# Minibinder mutations against a Nocardioides EF-hand protein

The target is an EF-hand domain-containing protein from Nocardioides.

Target sequence: MKRVLSAAALVLAGATLTACGGAPTDASESDFCDAMTSAGQSIVEQGEKDGDEKVDFGDAIDELESTGTPEGISDDAREGFESVLDAMKELDGKTVDEVNDESDDLDGDDEFGDYYLETCSGA

Starting binder sequence: GIVERLEEIIEAMRRIFPGRMFFARYFIRIFRMFAKMLEKAEDDEEKRERIKRFLREHLQQLLGYLRRKYRAEPSEEIRELIEEVRELLRQ

This is the structural model for those sequences.
Amino acid sequence: MKRVLSAAALVLAGATLTACGGAPTDASESDFCDAMTSAGQSIVEQGEKDGDEKVDFGDAIDELESTGTPEGISDDAREGFESVLDAMKELDGKTVDEVNDESDDLDGDDEFGDYYLETCSGA
Amino acid sequence: GIVERLEEIIEAMRRIFPGRMFFARYFIRIFRMFAKMLEKAEDDEEKRERIKRFLREHLQQLLGYLRRKYRAEPSEEIRELIEEVRELLRQ
Repeated sequence: MKRVLSAAALVLAGATLTACGGAPTDASESDFCDAMTSAGQSIVEQGEKDGDEKVDFGDAIDELESTGTPEGISDDAREGFESVLDAMKELDGKTVDEVNDESDDLDGDDEFGDYYLETCSGA
Repeated sequence: GIVERLEEIIEAMRRIFPGRMFFARYFIRIFRMFAKMLEKAEDDEEKRERIKRFLREHLQQLLGYLRRKYRAEPSEEIRELIEEVRELLRQ
């Protein structure tokens, strides 16, 4: 109960309204970079499965959605983040073979990729 | 230098894996962006070292992926790419 009330208070104190979905827009850079590293590692581990095994992107999706992006992100880069997240949700639960056949959209947006690497390399 | 080595890895991955291989294309995109960042930072050694440190994390991920593929379907091309990635990690 106390943690639920604290989460609601945090949302009220720091939330910004966006049209880009429910993931926060006020993440610390450290939390964002940690979430991206963890999600990337989880994604790669799914690719080690056999072609008829199902991918499970659920943990990566949950971590990226709960963390969101920092305030300094451009609108185009944030849109790319949302598109990657939507693509992961669409592919979640499909087989590795299906993911490989359907994954052109997961190449992502150059703007988000640039933002991620510049932010998280400390560059 | 390191940019040319990344471009060689990218081209090898394009040859070894079909263009619809999601997981290979993930690495190709990431390494292309690392190469761009390193070119932008060519005169800033401290920034280049930070970028290289982050690049090493992604090279380790690629090694894991390549070793799995090699165990499933051994090929000389994958073995040579594994060694190329390992050599880059030593720099």

All structures and binding effects described here are computed predictions, not measurements.

## Mutant 1

The binder's M33 (helix 2) packs against target D110, G113 and L117, and its F54 (helix 3) against target Y116, L117, C120 and S121. What follows from M to L at position 33 and F to L at position 54?

Prediction: The mutant is predicted to bind more tightly and becomes the working design. L33 retains only target G113, while L54 retains all but L117. Compact leucines may let the helices settle better, though neither mutation is tested alone.

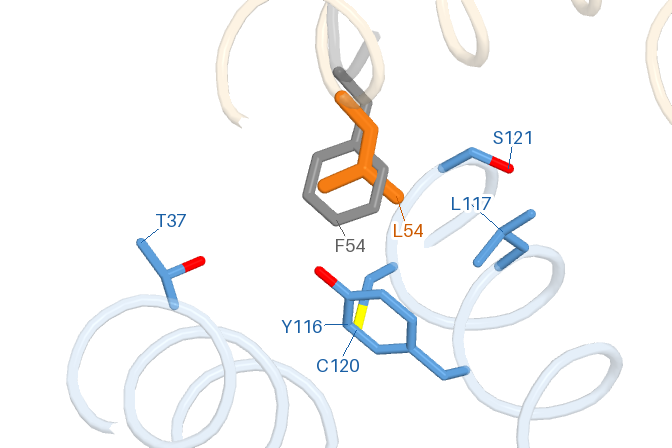
F to L at position 54 beside target Y116, L117, C120 and S121, with the old side chain gray, the new one orange and target residues blue. Here and below, any dashes link polar atoms that lie close in one sampled model; some don't hold up in repeat predictions, and the text doesn't count them.

## Mutant 2

In the working design, F27 (helix 2) rests on target V44, and E57 (helix 3) hydrogen-bonds to target T37. What about F to H at position 27 with E to G at position 57?

Prediction: Predicted affinity falls, so the working design stays. H27 only grazes target V44, and G57 has no stable contact. Polar histidine probably suits valine less well, and glycine may loosen the helix.

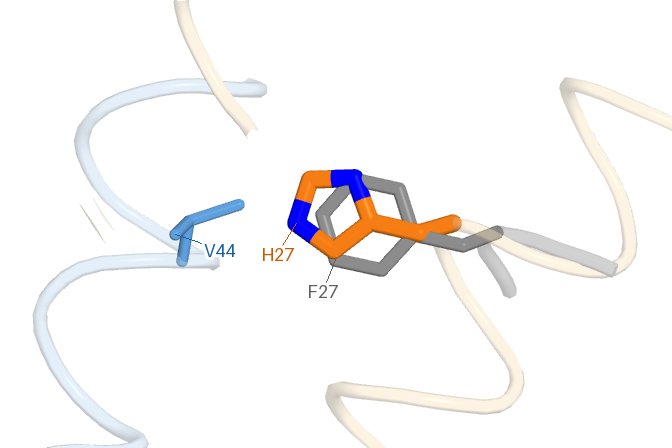
F to H at position 27, near target V44.

## Mutant 3

Binder I30 (helix 2) touches target L117, and L54 touches target Y116, C120 and S121. How does I to M at position 30 fare with L to Y at position 54?

Prediction: This pair is predicted to bind more weakly. M30 adds target Y116, while Y54 adds target L117 and a hydrogen bond to Y116. Binder H58 stops packing on that tyrosine, so the newcomers may crowd it.

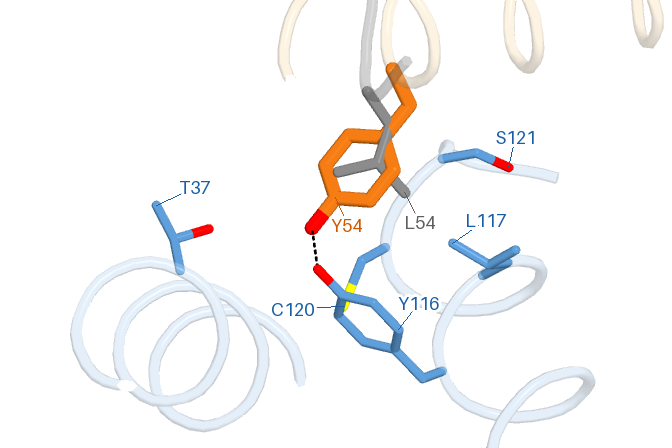
L to Y at position 54, with target T37, Y116, L117, C120 and S121.

## Mutant 4

Binder R29 (helix 2) hydrogen-bonds to the backbone of target G108 and D109 and forms a salt bridge with target D110. E57 bonds to target T37. What happens with R to F at position 29 and E to F at position 57?

Prediction: Predicted affinity decreases sharply. The new rings merely pack, F29 on target D107 and F57 on target T37. Phenylalanine offers neither charge nor side-chain hydrogen bonds, a likely mismatch for the target's acidic loop.

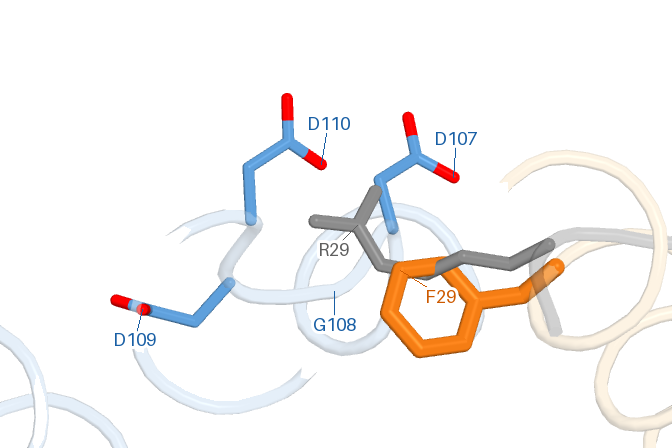
R to F at position 29, beside target D107 through D110.

## Mutant 5

Binder I30 meets target L117, and L54 meets target Y116, C120 and S121. What is the effect of I to L at position 30 plus L to V at position 54?

Prediction: The mutant is predicted to bind much more weakly. L30 loses target L117 and only brushes Y116, while V54 no longer reaches Y116. Both residues remain hydrophobic, so shape and reach probably matter.

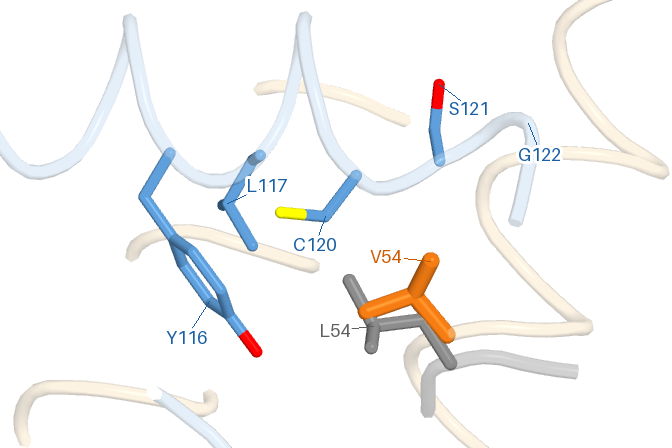
L to V at position 54, near target Y116, C120 and S121.

## Mutant 6

On helix 3, binder E57 bonds to target T37, while H58 both packs on and hydrogen-bonds to target Y116. What comes of E to Q at position 57 and H to V at position 58?

Prediction: Predicted affinity falls steeply. Neither new residue holds a contact, and the binder shifts, breaking the salt bridge from its R29 to target D110. The histidine may help anchor helix 3, though its role is not isolated.

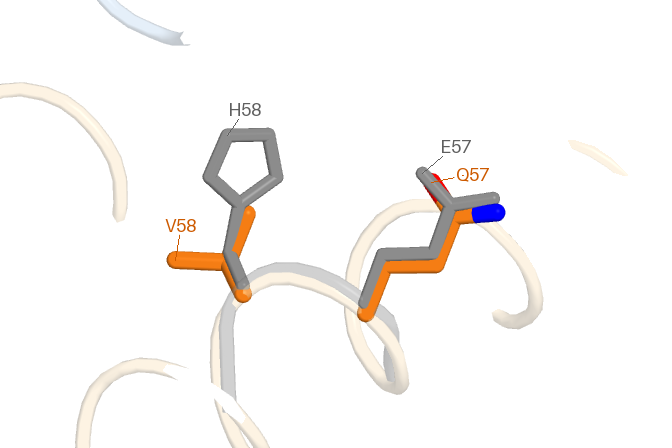
E to Q at position 57 and H to V at position 58, with the old binder overlaid on the new pose and no target residue near enough to draw.

## Mutant 7

Binder H58 engages target Y116, and nearby Q61 packs on target Q41. What about H to K at position 58 with Q to T at position 61?

Prediction: Predicted affinity decreases greatly. The binder moves, leaving K58 just brushing target Q41 and T61 against target V44 and E48. A second shift after histidine is replaced supports the idea that it helps orient the binder.

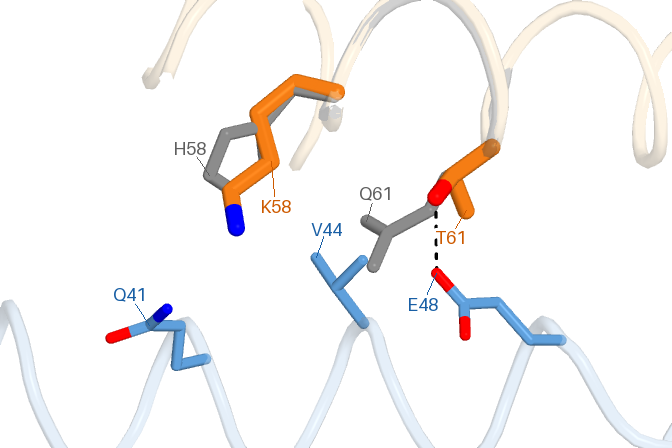
H to K at position 58 and Q to T at position 61 near target Q41, V44 and E48, with the old binder overlaid on the new pose.

## Mutant 8

On helix 2, binder F22 packs on target V99 and S103, and its backbone bonds to target N100. K36 forms a salt bridge with target D114. How do F to A at position 22 and K to R at position 36 perform?

Prediction: Together they are predicted to bind more weakly. A22 keeps those contacts and also packs on target N100, while R36 preserves the bridge. The lost hydrophobic bulk of the ring is a plausible cause.

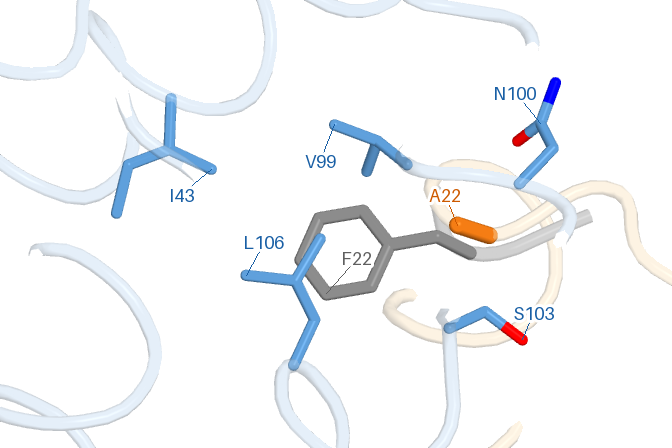
F to A at position 22, near target V99, N100 and S103.

## Mutant 9

Binder R20, in a loop, lightly touches target N100 and D101, while K36 pairs with target D114. What follows from R to M at position 20 and K to S at position 36?

Prediction: Predicted affinity decreases. Neither replacement keeps a lasting contact. Removing two positive charges probably reduces attraction to this acidic surface.

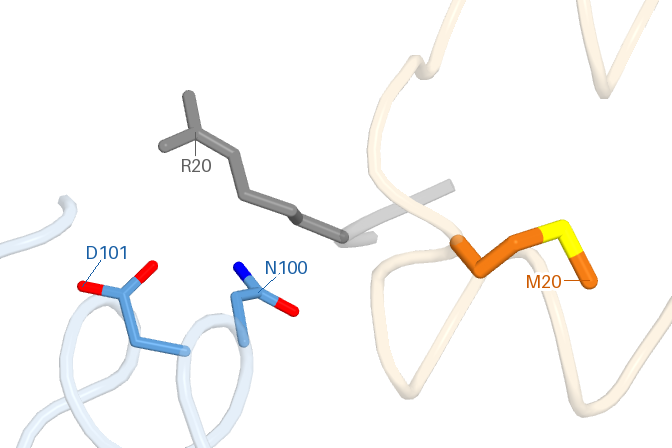
R to M at position 20, near target N100 and D101.

## Mutant 10

Binder F22 lies against target V99 and S103, and R68 (helix 3) forms a salt bridge with target E48. What happens with F to V at position 22 and R to E at position 68?

Prediction: The result is predicted to bind far more weakly. V22 keeps the old contacts, but E68 loses its partner. Repulsion between glutamates may compound the loss of the ring.

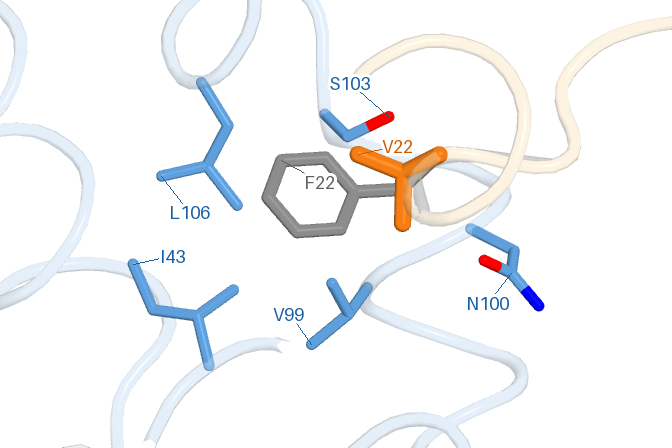
F to V at position 22, near target V99, N100 and S103.

## Mutant 11

Binder I30 packs on target L117. What does I to V at position 30 do alone?

Prediction: Predicted affinity falls. V30 makes no consistent contact, although binder L54 now touches target L117. Valine, one carbon smaller, apparently cannot span the gap.

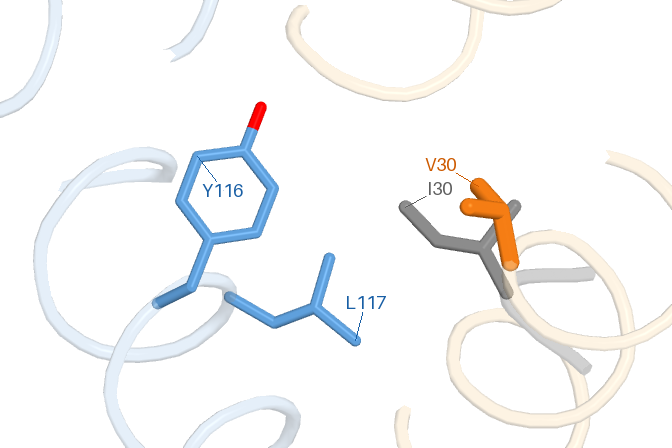
I to V at position 30, near target Y116 and L117.

## Mutant 12

Binder F27 covers target V44, and L54 contacts target Y116, C120 and S121. What about F to P at position 27 with L to V at position 54?

Prediction: Predicted affinity falls drastically, and the complex is too uncertain for contacts to be assigned. Proline lacks the backbone NH used in helical hydrogen bonding and may distort helix 2. V54 also appears in the unfavorable mutant 5.

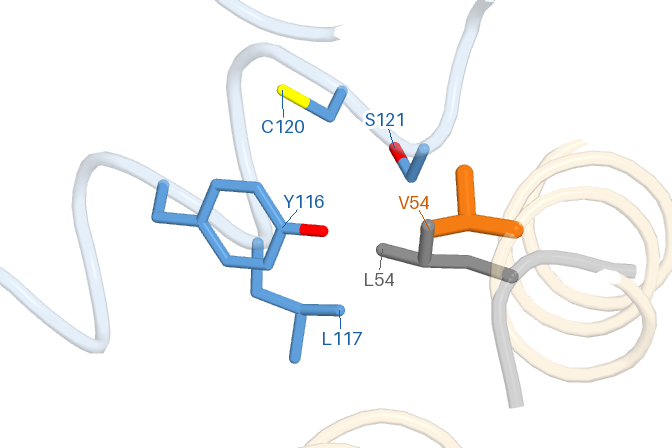
L to V at position 54, with target Y116, L117, C120 and S121.

## Mutant 13

Binder F22 packs on target V99 and S103 and bonds through its backbone to target N100. R29 grips the target's G108 to D110 loop. How does F to P at position 22 fare with R to I at position 29?

Prediction: This mutant is predicted to bind much more weakly, and no reliable binding arrangement emerges. Proline may disturb the backbone bond, and isoleucine cannot supply arginine's polar interactions.

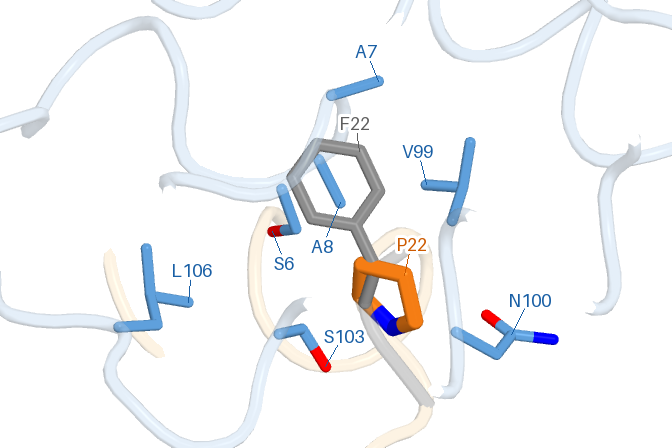
F to P at position 22, with target residues including V99, N100, S103 and L106.

## Mutant 14

Binder F22 contacts target V99, N100 and S103, and F27 contacts target V44. What results from F to G at position 22 and F to W at position 27?

Prediction: Predicted affinity decreases markedly. W27 still packs on target V44, but G22 only skims its former partners. Glycine may leave a gap and add flexibility, though tryptophan's bulk could contribute too.

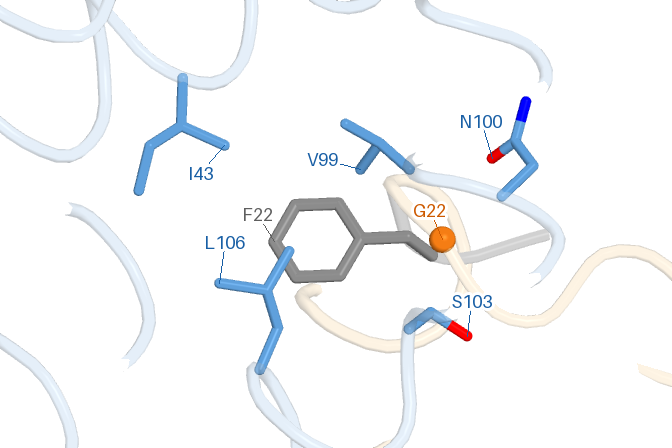
F to G at position 22, near target V99, N100 and S103.

## Mutant 15

Binder L54 packs on target Y116, C120 and S121. What is the effect of L to M at position 54 alone?

Prediction: Predicted affinity falls sharply. M54 keeps all three partners and adds target L117, while binder E57 loses its bond to target T37. These contacts do not readily explain so large a decline; leucine's branched shape may simply fit better.

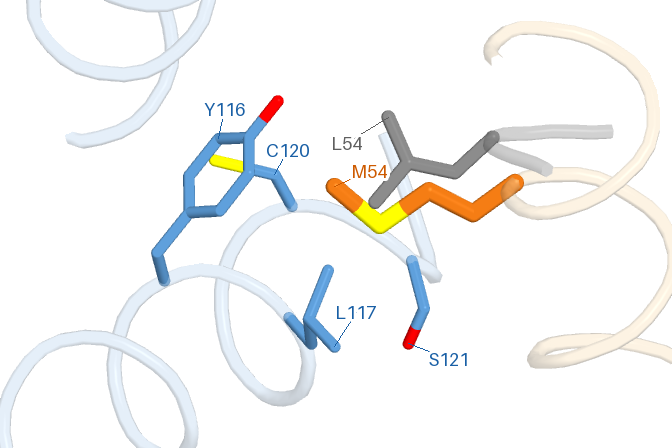
L to M at position 54, beside target Y116, L117, C120 and S121.

## Mutant 16

The ring of binder F22 sits on target V99 and S103. What does F to Y at position 22 do?

Prediction: Predicted affinity is essentially unchanged, and the working design is retained. Y22 preserves the packing and the backbone bond to target N100, and also reaches target L91. The shared aromatic ring probably makes the two interchangeable here.

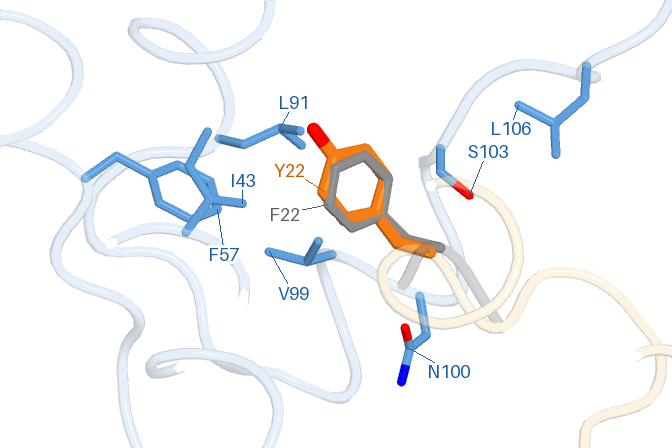
F to Y at position 22, near target L91, V99, N100 and S103.

## Mutant 17

Binder R50 (helix 3) packs on target S121. What follows from R to Q at position 50?

Prediction: The mutant is predicted to bind far more weakly. Q50 touches target G122 instead, and binder E57 loses its bond to target T37. Such modest changes leave the result largely unexplained, although losing a positive charge near an acidic target may matter.

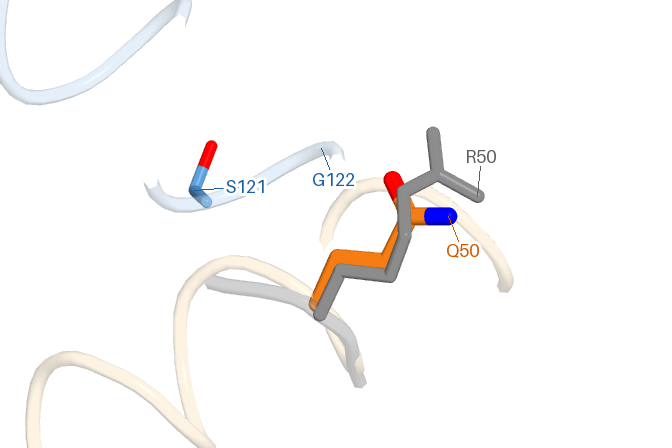
R to Q at position 50, near target S121 and G122.

## Mutant 18

Binder R29 bonds to target G108, D109 and D110, while F34 (helix 2) packs on target L117. What about R to K at position 29 with F to Y at position 34?

Prediction: Predicted affinity decreases. K29 only grazes target L106 and D109, and Y34 holds no contact. Lysine keeps the charge but probably cannot reproduce arginine's spread of hydrogen bonds, while the added hydroxyl may disrupt hydrophobic packing.

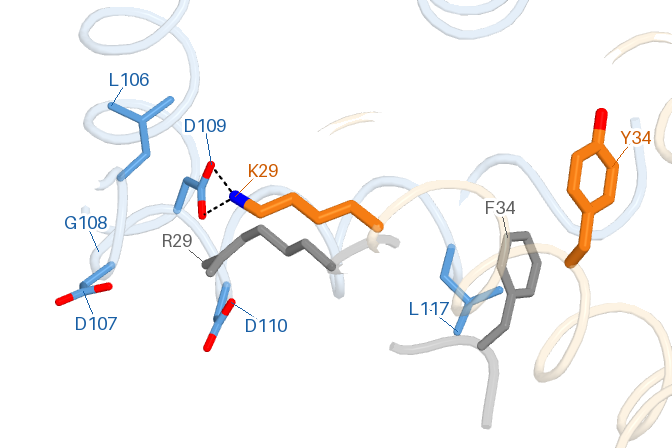
R to K at position 29 and F to Y at position 34, with target L106 through D110 and L117.

## Mutant 19

Binder F23 (helix 2) packs on target I43, Q46, G47, F57 and V99. What does F to A at position 23 do?

Prediction: Predicted affinity rises greatly, and this becomes the working design. A23 only brushes target I43, V44 and G47, but binder F22 leaves target S103 and takes over the vacated pocket. The two rings may have been competing for space. Binder E57 loses its bond to target T37, suggesting that bond is dispensable.

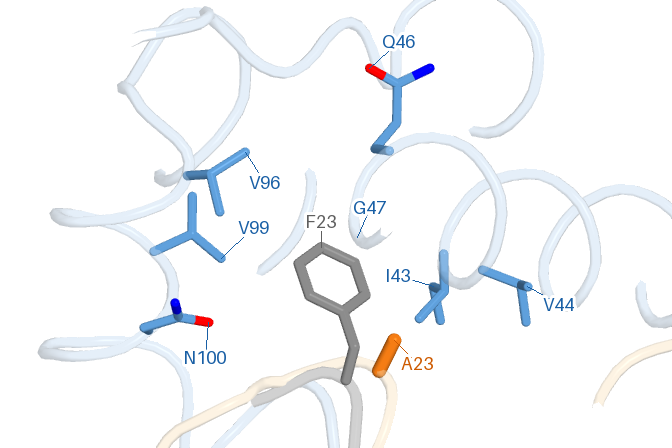
F to A at position 23, near target I43, V44, Q46, G47 and V99.

## What this target wants from a binder

The best design overall is mutant 19, predicted to bind much more tightly than the start, with a confidently modelled interface. It carries F to A at position 23, M to L at position 33 and F to L at position 54.

Final binder sequence: GIVERLEEIIEAMRRIFPGRMFAARYFIRIFRLFAKMLEKAEDDEEKRERIKRLLREHLQQLLGYLRRKYRAEPSEEIRELIEEVRELLRQ

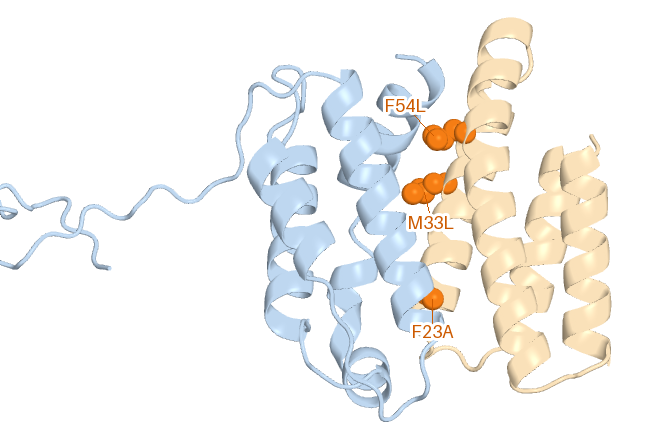
The final complex, with the target pale blue, the binder pale orange and side chains that differ from the start as orange spheres.

The predictions favor an aromatic residue at binder position 22 beside a small one at 23, letting one ring occupy the pocket around target I43, F57 and V99. Binder Y26 and F27 cover target V44. Near target Y116 and L117, the favored binder residues are isoleucine at 30, phenylalanine at 34, leucine at 54 and hydrogen-bonding histidine at 58.

Positive charges complement the target's acidic groups: binder R25 meets target D107, R29 meets D110, K36 meets D114 and R68 meets E48. Arginine is also favored at 50, for less obvious reasons.

The predictions argue against removing these charges, shortening position 30, placing methionine at 54, or introducing proline or glycine into the contacting helices. Much of this evidence comes from paired mutations, so individual contributions remain uncertain. Throughout, fit appears to matter more than simply adding contacts.